# An antibody against a strand of KaiB

A β-strand on a protein's surface poses a mixed chemical problem: its backbone offers hydrogen bonds, while its side chains set charges beside hydrocarbon. The target here, a bacterial circadian clock protein of the KaiB family, presents such a strand, flanked by helices and loops, to an antibody Fv.

Target sequence: MDTEQGQYVLRLYISGMTSNSRKAIENTKKICDEFLEGHYELEIIDIHQQPIFAKEGQIVAAPTLVKELPPPLRKFIGDMSKTERILAGLDLRKKN

Starting Fv: VH: QVQLVESGPALVKPTQTLTLTCSFSGFSLTRRYARVSWIRQPPGKALEWLALILGNDIKAYSSSLKTRLTISKDTSKSQVVLTMTNMDPVDTATYYCARKGLIITLSGDTMDLWGRGTLVTVSS VL: QPVLTQPPSASGTPGQRVTISCSGSSSNIGNLAVSWYQQVPGTAPKLLIYGDDFRPSGVPDRFSGSKSATSASLAISGLQSEDEADYYCAAHGGSNSLELVFGGGTKLTVL

This is the structural model for those sequences.
């Protein structure tokens, strides 16, 4: 029984495990855990190590967070620290 | 339930071609970067990565074995197939298929879901 | 492509902290994402650490990973008898950067 419906598919593109990249990872994970728990899949893609995925994802800057599912596709550039902007772009509301 | 099961066990003669099938359930290879990998382990020796295939049909092979390996998938049957040509007694090993099952992963071949493994013996 | 070198064995007594190292054939292992696998003999490997220091759900926090520019380390604190196993580091490389390479493995004995 496939239960993938309603699931967010997110990809966080980074270029090397820099402090900025680690901050983007931490911020993205916090958003996912708080607002999407049980309903997301997150893949962190290091395009320095695996440059084939920069072309595959049409990525021109890092860090970049991409919401692939649900449509529409959305991209966010930076360390993902601006939580309200990310939530708005993901069509999520901050609770409380 | 996510499950992977390798075909076999198998006994092959030197120079023959090995064909292994990984049958899986509880996930699909329809997502672009979903993946299944093959790894082997000769008795008493280290793990050796062989190949992977992604849902978008990108493939990769071990550099030392690439001329002998072919990987393919049949998404409708939930199967991944590995072939390895020109088998030799040194290829005797347990062969595993594996994939990621974690909600969060770093790219590369992060594998937390493994089959039980299948013994392939190449007669001397 | 990188060659990952591990000591062939390690040992400790219950309650001790043990570290297992993984060094690359070049000085740039710091640019690679390193993962660690545990294998109890006769069983399939189990993922312990990915992305240098991330721990999957269900792995006890006494397992930890770290990395410097020249080596990666797996640390096991509060050593227990069930930790007796083989341990492998892994990192990717090769053509198109999708190939995974395993270290030679470290047999950990709990005394």
């Amino acid at each position: 029984m496939d239960t993938e419906q309603g699931q967010y598919v997110l990809r966080l593109y980074i270029s090397g495990m820099t402090s900025n990249s680690r901050k983007a990872i931490e911020n993205t994970k916090k958003i996912c855990d708080e607002f999407l728990e049980g309903h997301y899949e997150l893949e962190i893609i290091d395009i320095h190590q695996q440059p084939i995925f920069a072309k595959e994802g049409q990525i021109v800057a890092a860090p970049t967070l991409v919401k692939e599912l649900p449509p529409p596709l959305r991209k966010f550039i930076g360390d993902m620290s601006k939580t309200e902007r990310i939530l708005a772009g993901l069509d999520l509301r901050k609770k409380n | 339930q996510v499950q992977l099961v390798e075909s076999g066990p198998a006994l092959v003669k030197p120079t023959q071609t090995l064909t292994l099938t990984c049958s899986f359930s509880g996930f699909s290879l329809t997502r672009r970067y979903a993946r299944v990998s093959w790894i082997r382990q000769p008795p008493g020796k280290a793990l050796e990565w062989l190949a992977l295939i992604l849902g978008n049909d990108i493939k990769a092979y071990s550099s030392s074995l690439k001329t002998r390996l072919t990987i393919s998938k049949d998404t409708s049957k939930s199967q991944v197939v590995l072939t390895m040509t020109n088998m030799d007694p040194v290829d005797t090993a347990t062969y595993y298929c594996a994939r990621k099952g974690l909600i969060i992963t770093l790219s590369g071949d992060t594998m937390d879901l493994w089959g039980r493994g299948t013994l392939v013996t190449v007669s001397s | 492509q990188p060659v990952l070198t591990q000591p062939p064995s390690a040992s400790g007594t219950p309650g001790q902290r043990v570290t297992i190292s993984c060094s690359g054939s070049s000085s740039n292992i710091g640019n690679l994402a390193v993962s660690w696998y545990q294998q109890v003999p006769g069983t399939a490997p189990k993922l312990l650490i990915y992305g240098d220091d991330f721990r999957p759900s269900g792995v006890p926090d006494r397992f930890s990973g770290s990395k410097s520019a020249t080596s990666a380390s797996l640390a096991i604190s509060g050593l227990q008898s069930e930790d007796e196993a083989d341990y492998y580091c892994a990192a990717h490389g090769g053509s198109n950067s999708l190939e995974l390479v395993f270290g030679g493995g470290t047999k950990l004995t709990v005394l």

All structures and binding effects described here are computed, and none is measured. Numbering runs sequentially along each chain. Each design is compared with the parent sequence, the best so far, and its substitutions are dropped unless it becomes the new parent.

## The strand and its flanks

The first design combines heavy-chain I to N at position 104, heavy-chain S to A at 107 and light-chain L to V at 98. It is predicted to bind far more loosely. In the parent, heavy-chain I104 rests against target K29, Y40 and L42, heavy-chain S107 hydrogen-bonds to target I44 and Q50, and light-chain L98 meets target F53. No reliable pose emerges, though a polar amide plausibly suits the hydrophobic site at 104 poorly.

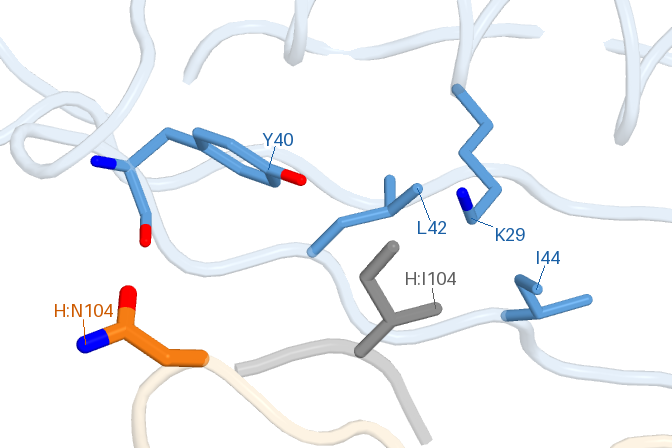
Heavy-chain I to N at 104, overlaid on the parent's pose near target K29, Y40 and L42, with the old side chain gray, the new orange and the target blue. The close-ups each come from a single predicted structure, whose polar contacts are dashed; the discussion ignores those that don't recur across predictions.

Heavy-chain L to H at position 54 and I to L at 103 are judged worse for predicted binding. The original residues pack against target F53 and pair with the backbone of target L42, respectively. The new pose is too uncertain to show which change matters.

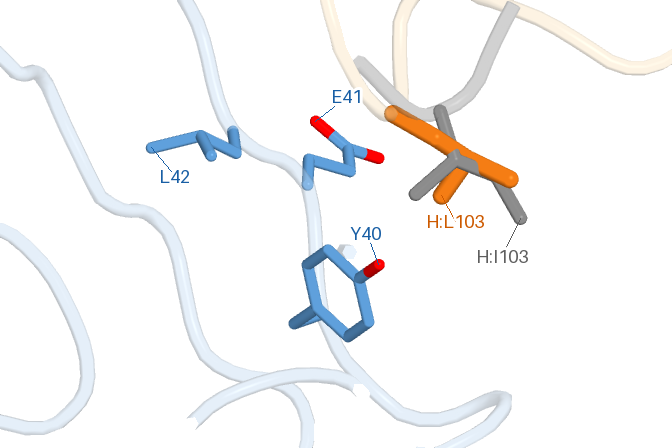
Heavy-chain I to L at 103, beside target Y40, E41 and L42.

In silico, heavy-chain Y to F at position 33, R to S at 35 and S to T at 107 look like a large downgrade. Serine cannot keep the salt bridge from heavy-chain R35 to target E43, but without a dependable pose the three effects cannot be separated.

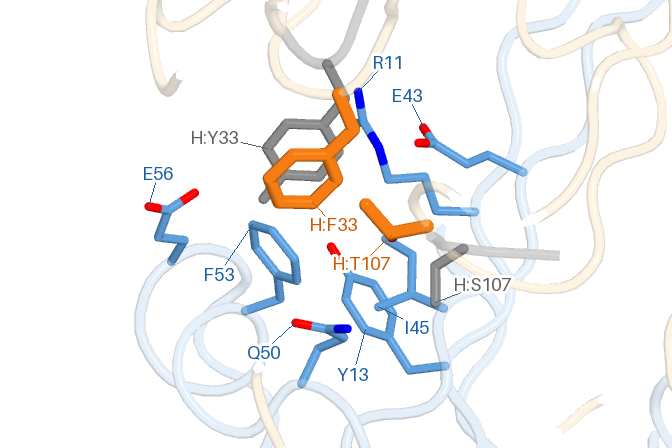
Heavy-chain Y to F at 33 and S to T at 107, near target R11, E43, I45 and F53.

## Position 33 in each chain

With heavy-chain T to S at position 105 and light-chain A to Y at 33, the Fv is predicted to bind more tightly. The serine pairs with the backbone of target L42 as well as I44. The alanine offered only a backbone hydrogen bond to target Q49, whereas tyrosine packs against target M17, D46 and Q49 and hydrogen-bonds to D46. Either substitution may contribute, and both enter the parent sequence.

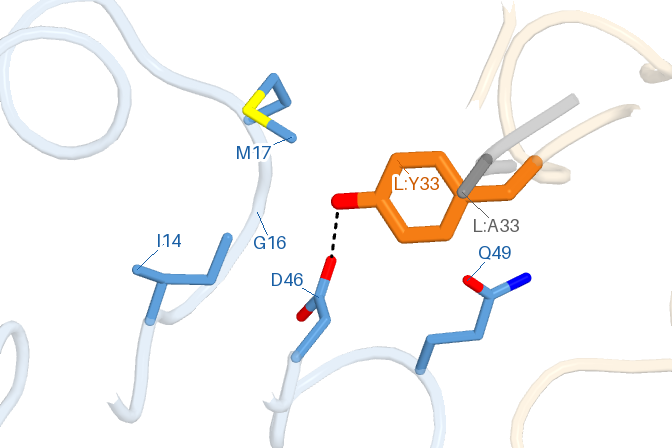
Light-chain A to Y at 33, beside target M17, D46 and Q49.

Heavy-chain G to H at position 26 with light-chain Y to P at 33 receives a worse binding prediction. Histidine finds no lasting contact where glycine brushed the target's N-terminus. Proline gives up the tyrosine's contacts and only grazes target Q49, while light-chain D53 loses its salt bridge to target R22.

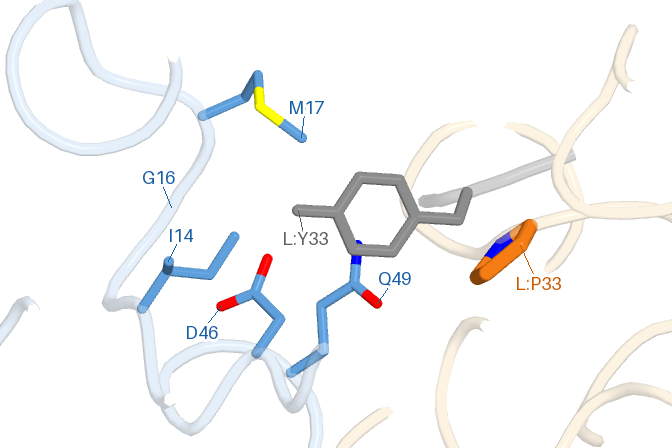
Light-chain Y to P at 33, beside target M17, D46 and Q49.

Heavy-chain Y to V at position 33 and light-chain G to D at 94 make a computed downgrade. Valine still meets target R11 and E43 but not I45, F53 or E56, suggesting that it is too short to span this face. The aspartate finds no partner.

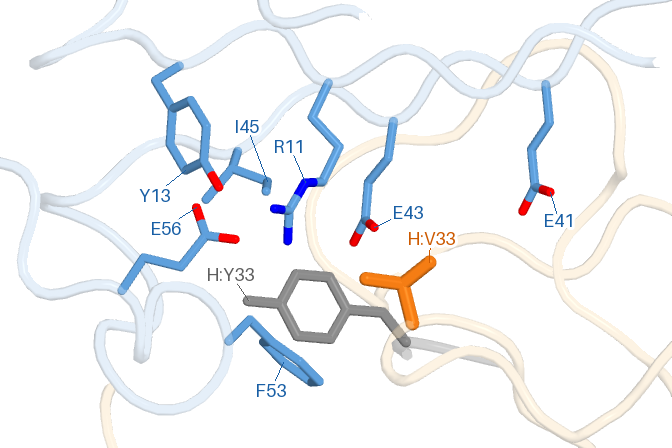
Heavy-chain Y to V at 33, among target R11, E43, I45 and F53.

Heavy-chain Y to T at position 33 and S to T at 105 are expected to loosen binding. At 33, threonine hydrogen-bonds to target E41 but retains only the ring's packing on R11. At 105, backbone pairing with target L42 and I44 disappears. Threonine there paired with I44 in the starting Fv, so this loss may depend on context.

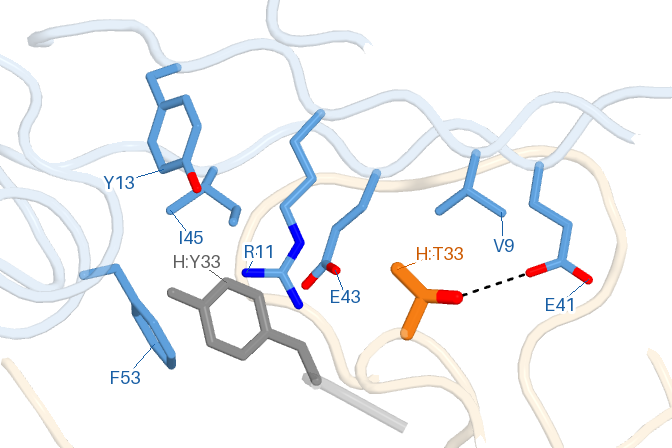
Heavy-chain Y to T at 33, near target R11, E41 and F53.

Predicted binding is also worse for heavy-chain S to L at position 105 with light-chain L to Y at 32 and Y to R at 33. The new tyrosine packs on target Q49, and arginine forms a salt bridge with D46 but leaves M17. Heavy-chain positions 103 and 105 both lose their backbone pairing, which may outweigh those gains.

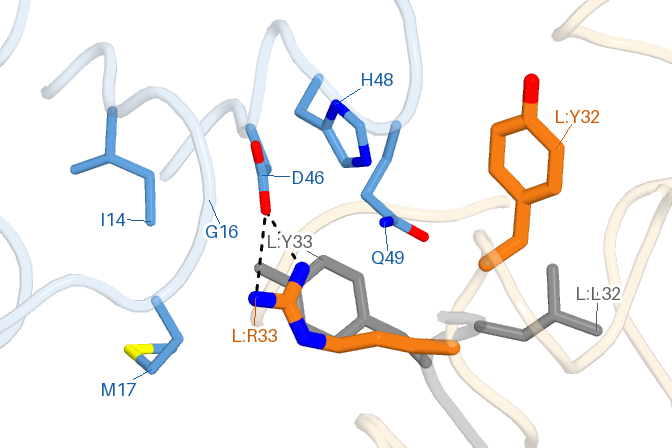
Light-chain Y to R at 33 and L to Y at 32, near target M17, D46 and Q49.

## The CDR-H3 loop and its surroundings

Heavy-chain G to Y at position 26, heavy-chain L to A at 106 and light-chain G to E at 94 look like a downgrade in silico. Neither glycine replacement holds a contact. The pose shifts: alanine lies against target G38, and heavy-chain L102 takes over at target I44. The original leucine may help hold the loop in register.

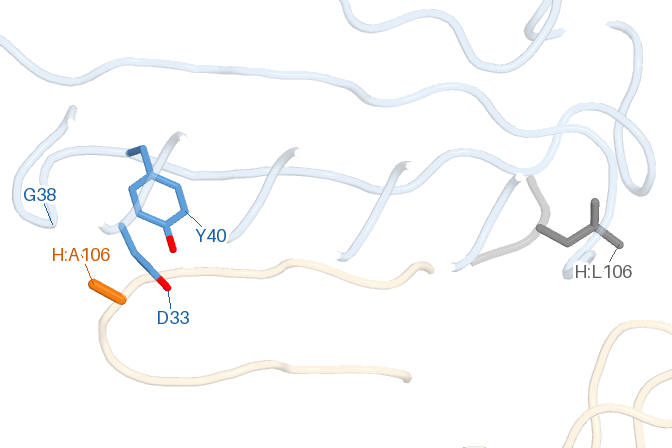
Heavy-chain L to A at 106, with the parent overlaid on the new pose near target D33, G38 and Y40.

Heavy-chain L to F at position 106 with light-chain S to N at 95 is predicted to bind much like the parent. Phenylalanine keeps the packing on target I44 and adds M17, while position 95 remains peripheral. The extra contact brings no evident benefit.

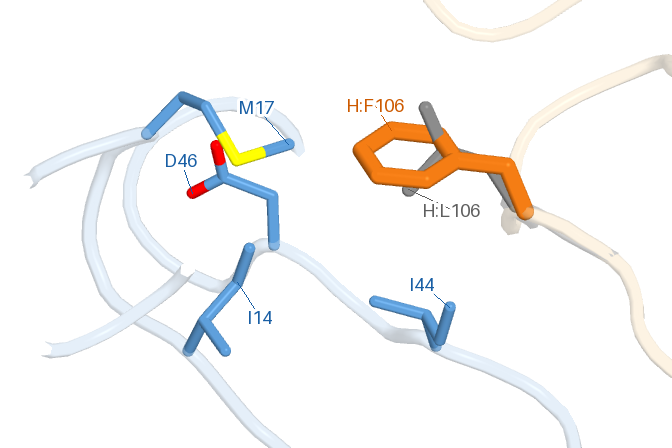
Heavy-chain L to F at 106, beside target M17 and I44.

Heavy-chain R to Y at position 99, heavy-chain S to D at 105 and light-chain N to M at 96 yield worse computed binding. Position 99 stays clear of the target, and 96 still packs on target P51. Aspartate loses the serine's backbone pairing, perhaps because its charge sits poorly near target E43.

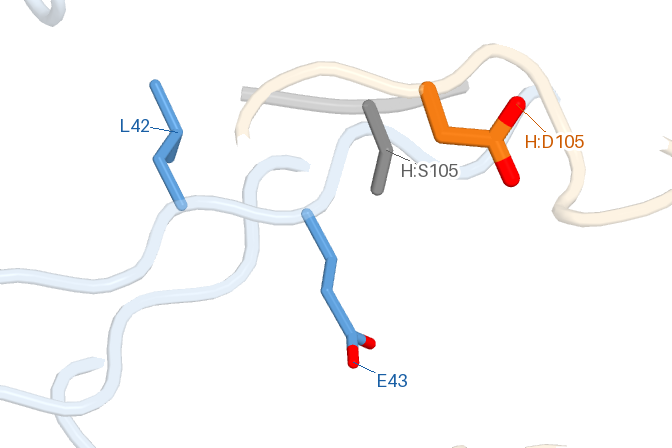
Heavy-chain S to D at 105, beside target L42 and E43.

Heavy-chain S to P at position 107, with light-chain Y to F at 33 and S to D at 97, is about even in silico. Proline trades hydrogen bonds to target I44 and Q50 for packing on I44 and D46. Phenylalanine retains only target M17, and position 97 still skims Q50. New contacts from light-chain H92 and L98 may offset the losses.

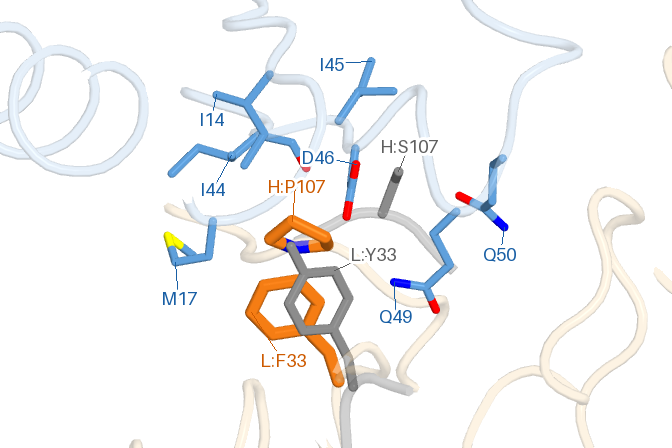
Heavy-chain S to P at 107 and light-chain Y to F at 33, near target M17, I44 and D46.

## The rim of the interface

Heavy-chain G to F at position 26 and I to L at 58 are predicted to weaken binding. Phenylalanine reaches target T3, but leucine loses the isoleucine's packing on target I52 and E56. Side-chain shape may matter even between isomers.

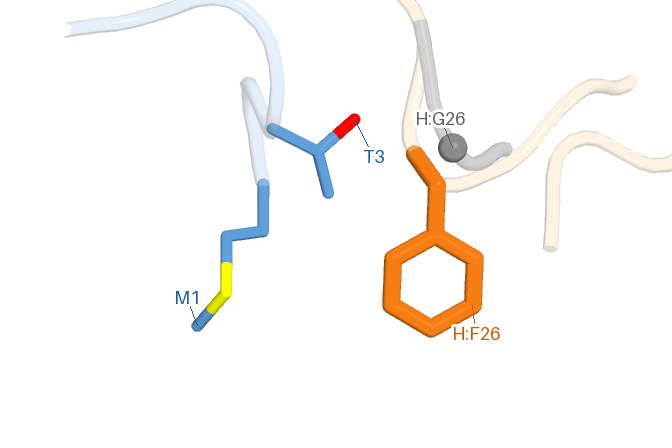
Heavy-chain G to F at 26, beside target M1 and T3.

Heavy-chain R to N at position 31 with light-chain L to M at 98 is judged worse in the model. Short, neutral asparagine surrenders the salt bridge to target E41 and the packing on V9. Methionine loses hold of target F53, and the pose shifts.

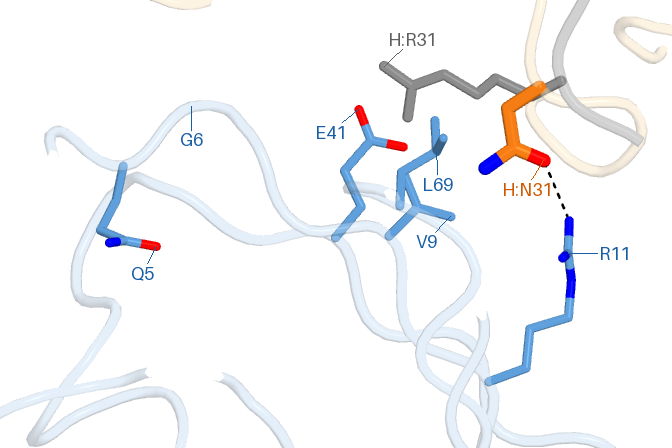
Heavy-chain R to N at 31, near target V9 and E41.

## The face around target E43 and F53

Heavy-chain S to H at position 107 with light-chain S to G at 95 makes little computed difference. Histidine keeps the backbone bond to target I44, exchanges a hydrogen bond to Q50 for one to E43, and reaches I45 and F53. Glycine pairs with the backbone of target Q49. The contacts do not explain why these additions bring no gain.

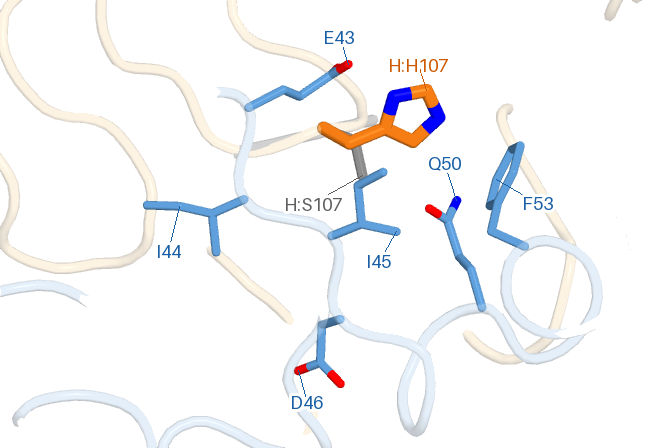
Heavy-chain S to H at 107, among target E43, I45 and F53.

Heavy-chain L to F at position 54, I to V at 104 and S to T at 107 are predicted to tighten binding. Phenylalanine still meets target F53, and valine still meets K29, Y40 and L42. Threonine keeps the backbone bond to target I44, hydrogen-bonds to E43 in place of Q50, and adds packing on I45 and F53. Its hydroxyl and methyl seem suited to this mixed surface, though no design isolates its effect. All three pass into the parent sequence.

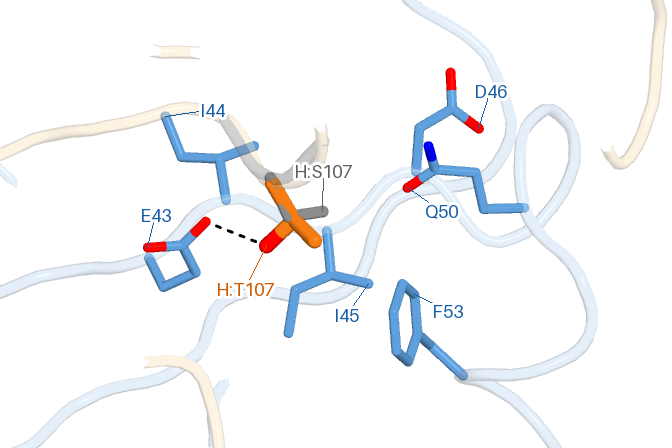
Heavy-chain S to T at 107, among target E43, I44, I45 and F53.

Heavy-chain Y to F at position 33, made alone, is judged better for predicted binding and is kept. The ring still covers target R11, E43, I45 and F53, while the hydroxyl's bonds to Y13 and E56 vanish. Heavy-chain R32 now hydrogen-bonds to target Y13, although heavy-chain F54 loses its packing on F53. The hydroxyl may not have repaid the cost of shedding water. With F33 and T107 both accommodated in this heavy chain, suspicion for the third design's large loss falls on removing heavy-chain R35.

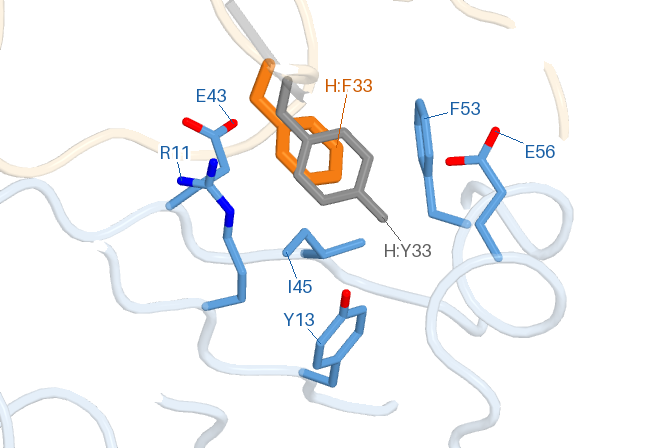
Heavy-chain Y to F at 33, among target R11, Y13, E43, I45 and F53.

Heavy-chain L to I at position 106 with light-chain N to G at 31 looks like a downgrade in silico. Their respective contacts with target I44 and Q49 persist. Heavy-chain R32 loses its bond to target Y13, but the contacts otherwise offer little explanation.

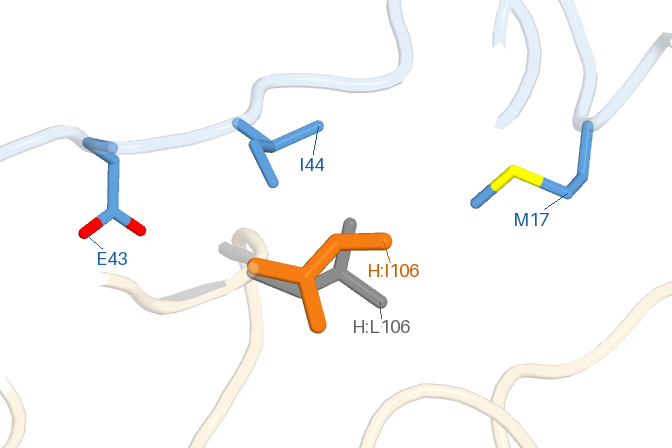
Heavy-chain L to I at 106, near target M17 and I44.

## What the site asks of a binder

The best design carries heavy-chain F33, F54, V104, S105 and T107 with light-chain Y33. It is predicted to bind far better than the starting Fv, with moderate confidence in the modelled interface.

Final Fv: VH: QVQLVESGPALVKPTQTLTLTCSFSGFSLTRRFARVSWIRQPPGKALEWLALIFGNDIKAYSSSLKTRLTISKDTSKSQVVLTMTNMDPVDTATYYCARKGLIVSLTGDTMDLWGRGTLVTVSS VL: QPVLTQPPSASGTPGQRVTISCSGSSSNIGNLYVSWYQQVPGTAPKLLIYGDDFRPSGVPDRFSGSKSATSASLAISGLQSEDEADYYCAAHGGSNSLELVFGGGTKLTVL

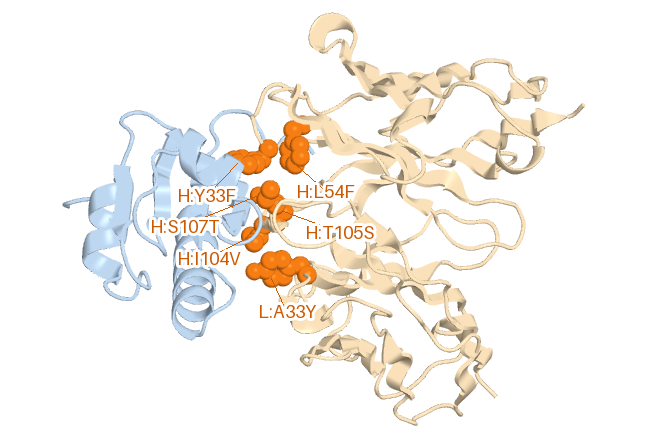
The final complex, with the target pale blue, the Fv pale orange and side chains that differ from the start as orange spheres.

The predictions favor a CDR-H3 backbone paired with target L42 and I44 through heavy-chain positions 103, 105 and 107. Serine suits 105, threonine suits 107, and 104 and 106 carry hydrophobic side chains. They also favor an aromatic ring at position 33 of each chain: heavy-chain phenylalanine across target R11, E43, I45 and F53, and light-chain tyrosine against target M17, D46 and Q49. Heavy-chain R31, R32 and R35 complement the target's glutamates, and light-chain D53 meets target R22.

Most unfavorable substitutions appear only in combination, so the cautions are tentative. The predictions discourage small residues in place of either ring, leucine or aspartate at heavy-chain 105, a polar residue at heavy-chain 104, removal of heavy-chain R31 or R35, and added bulk at heavy-chain G26 or light-chain G94.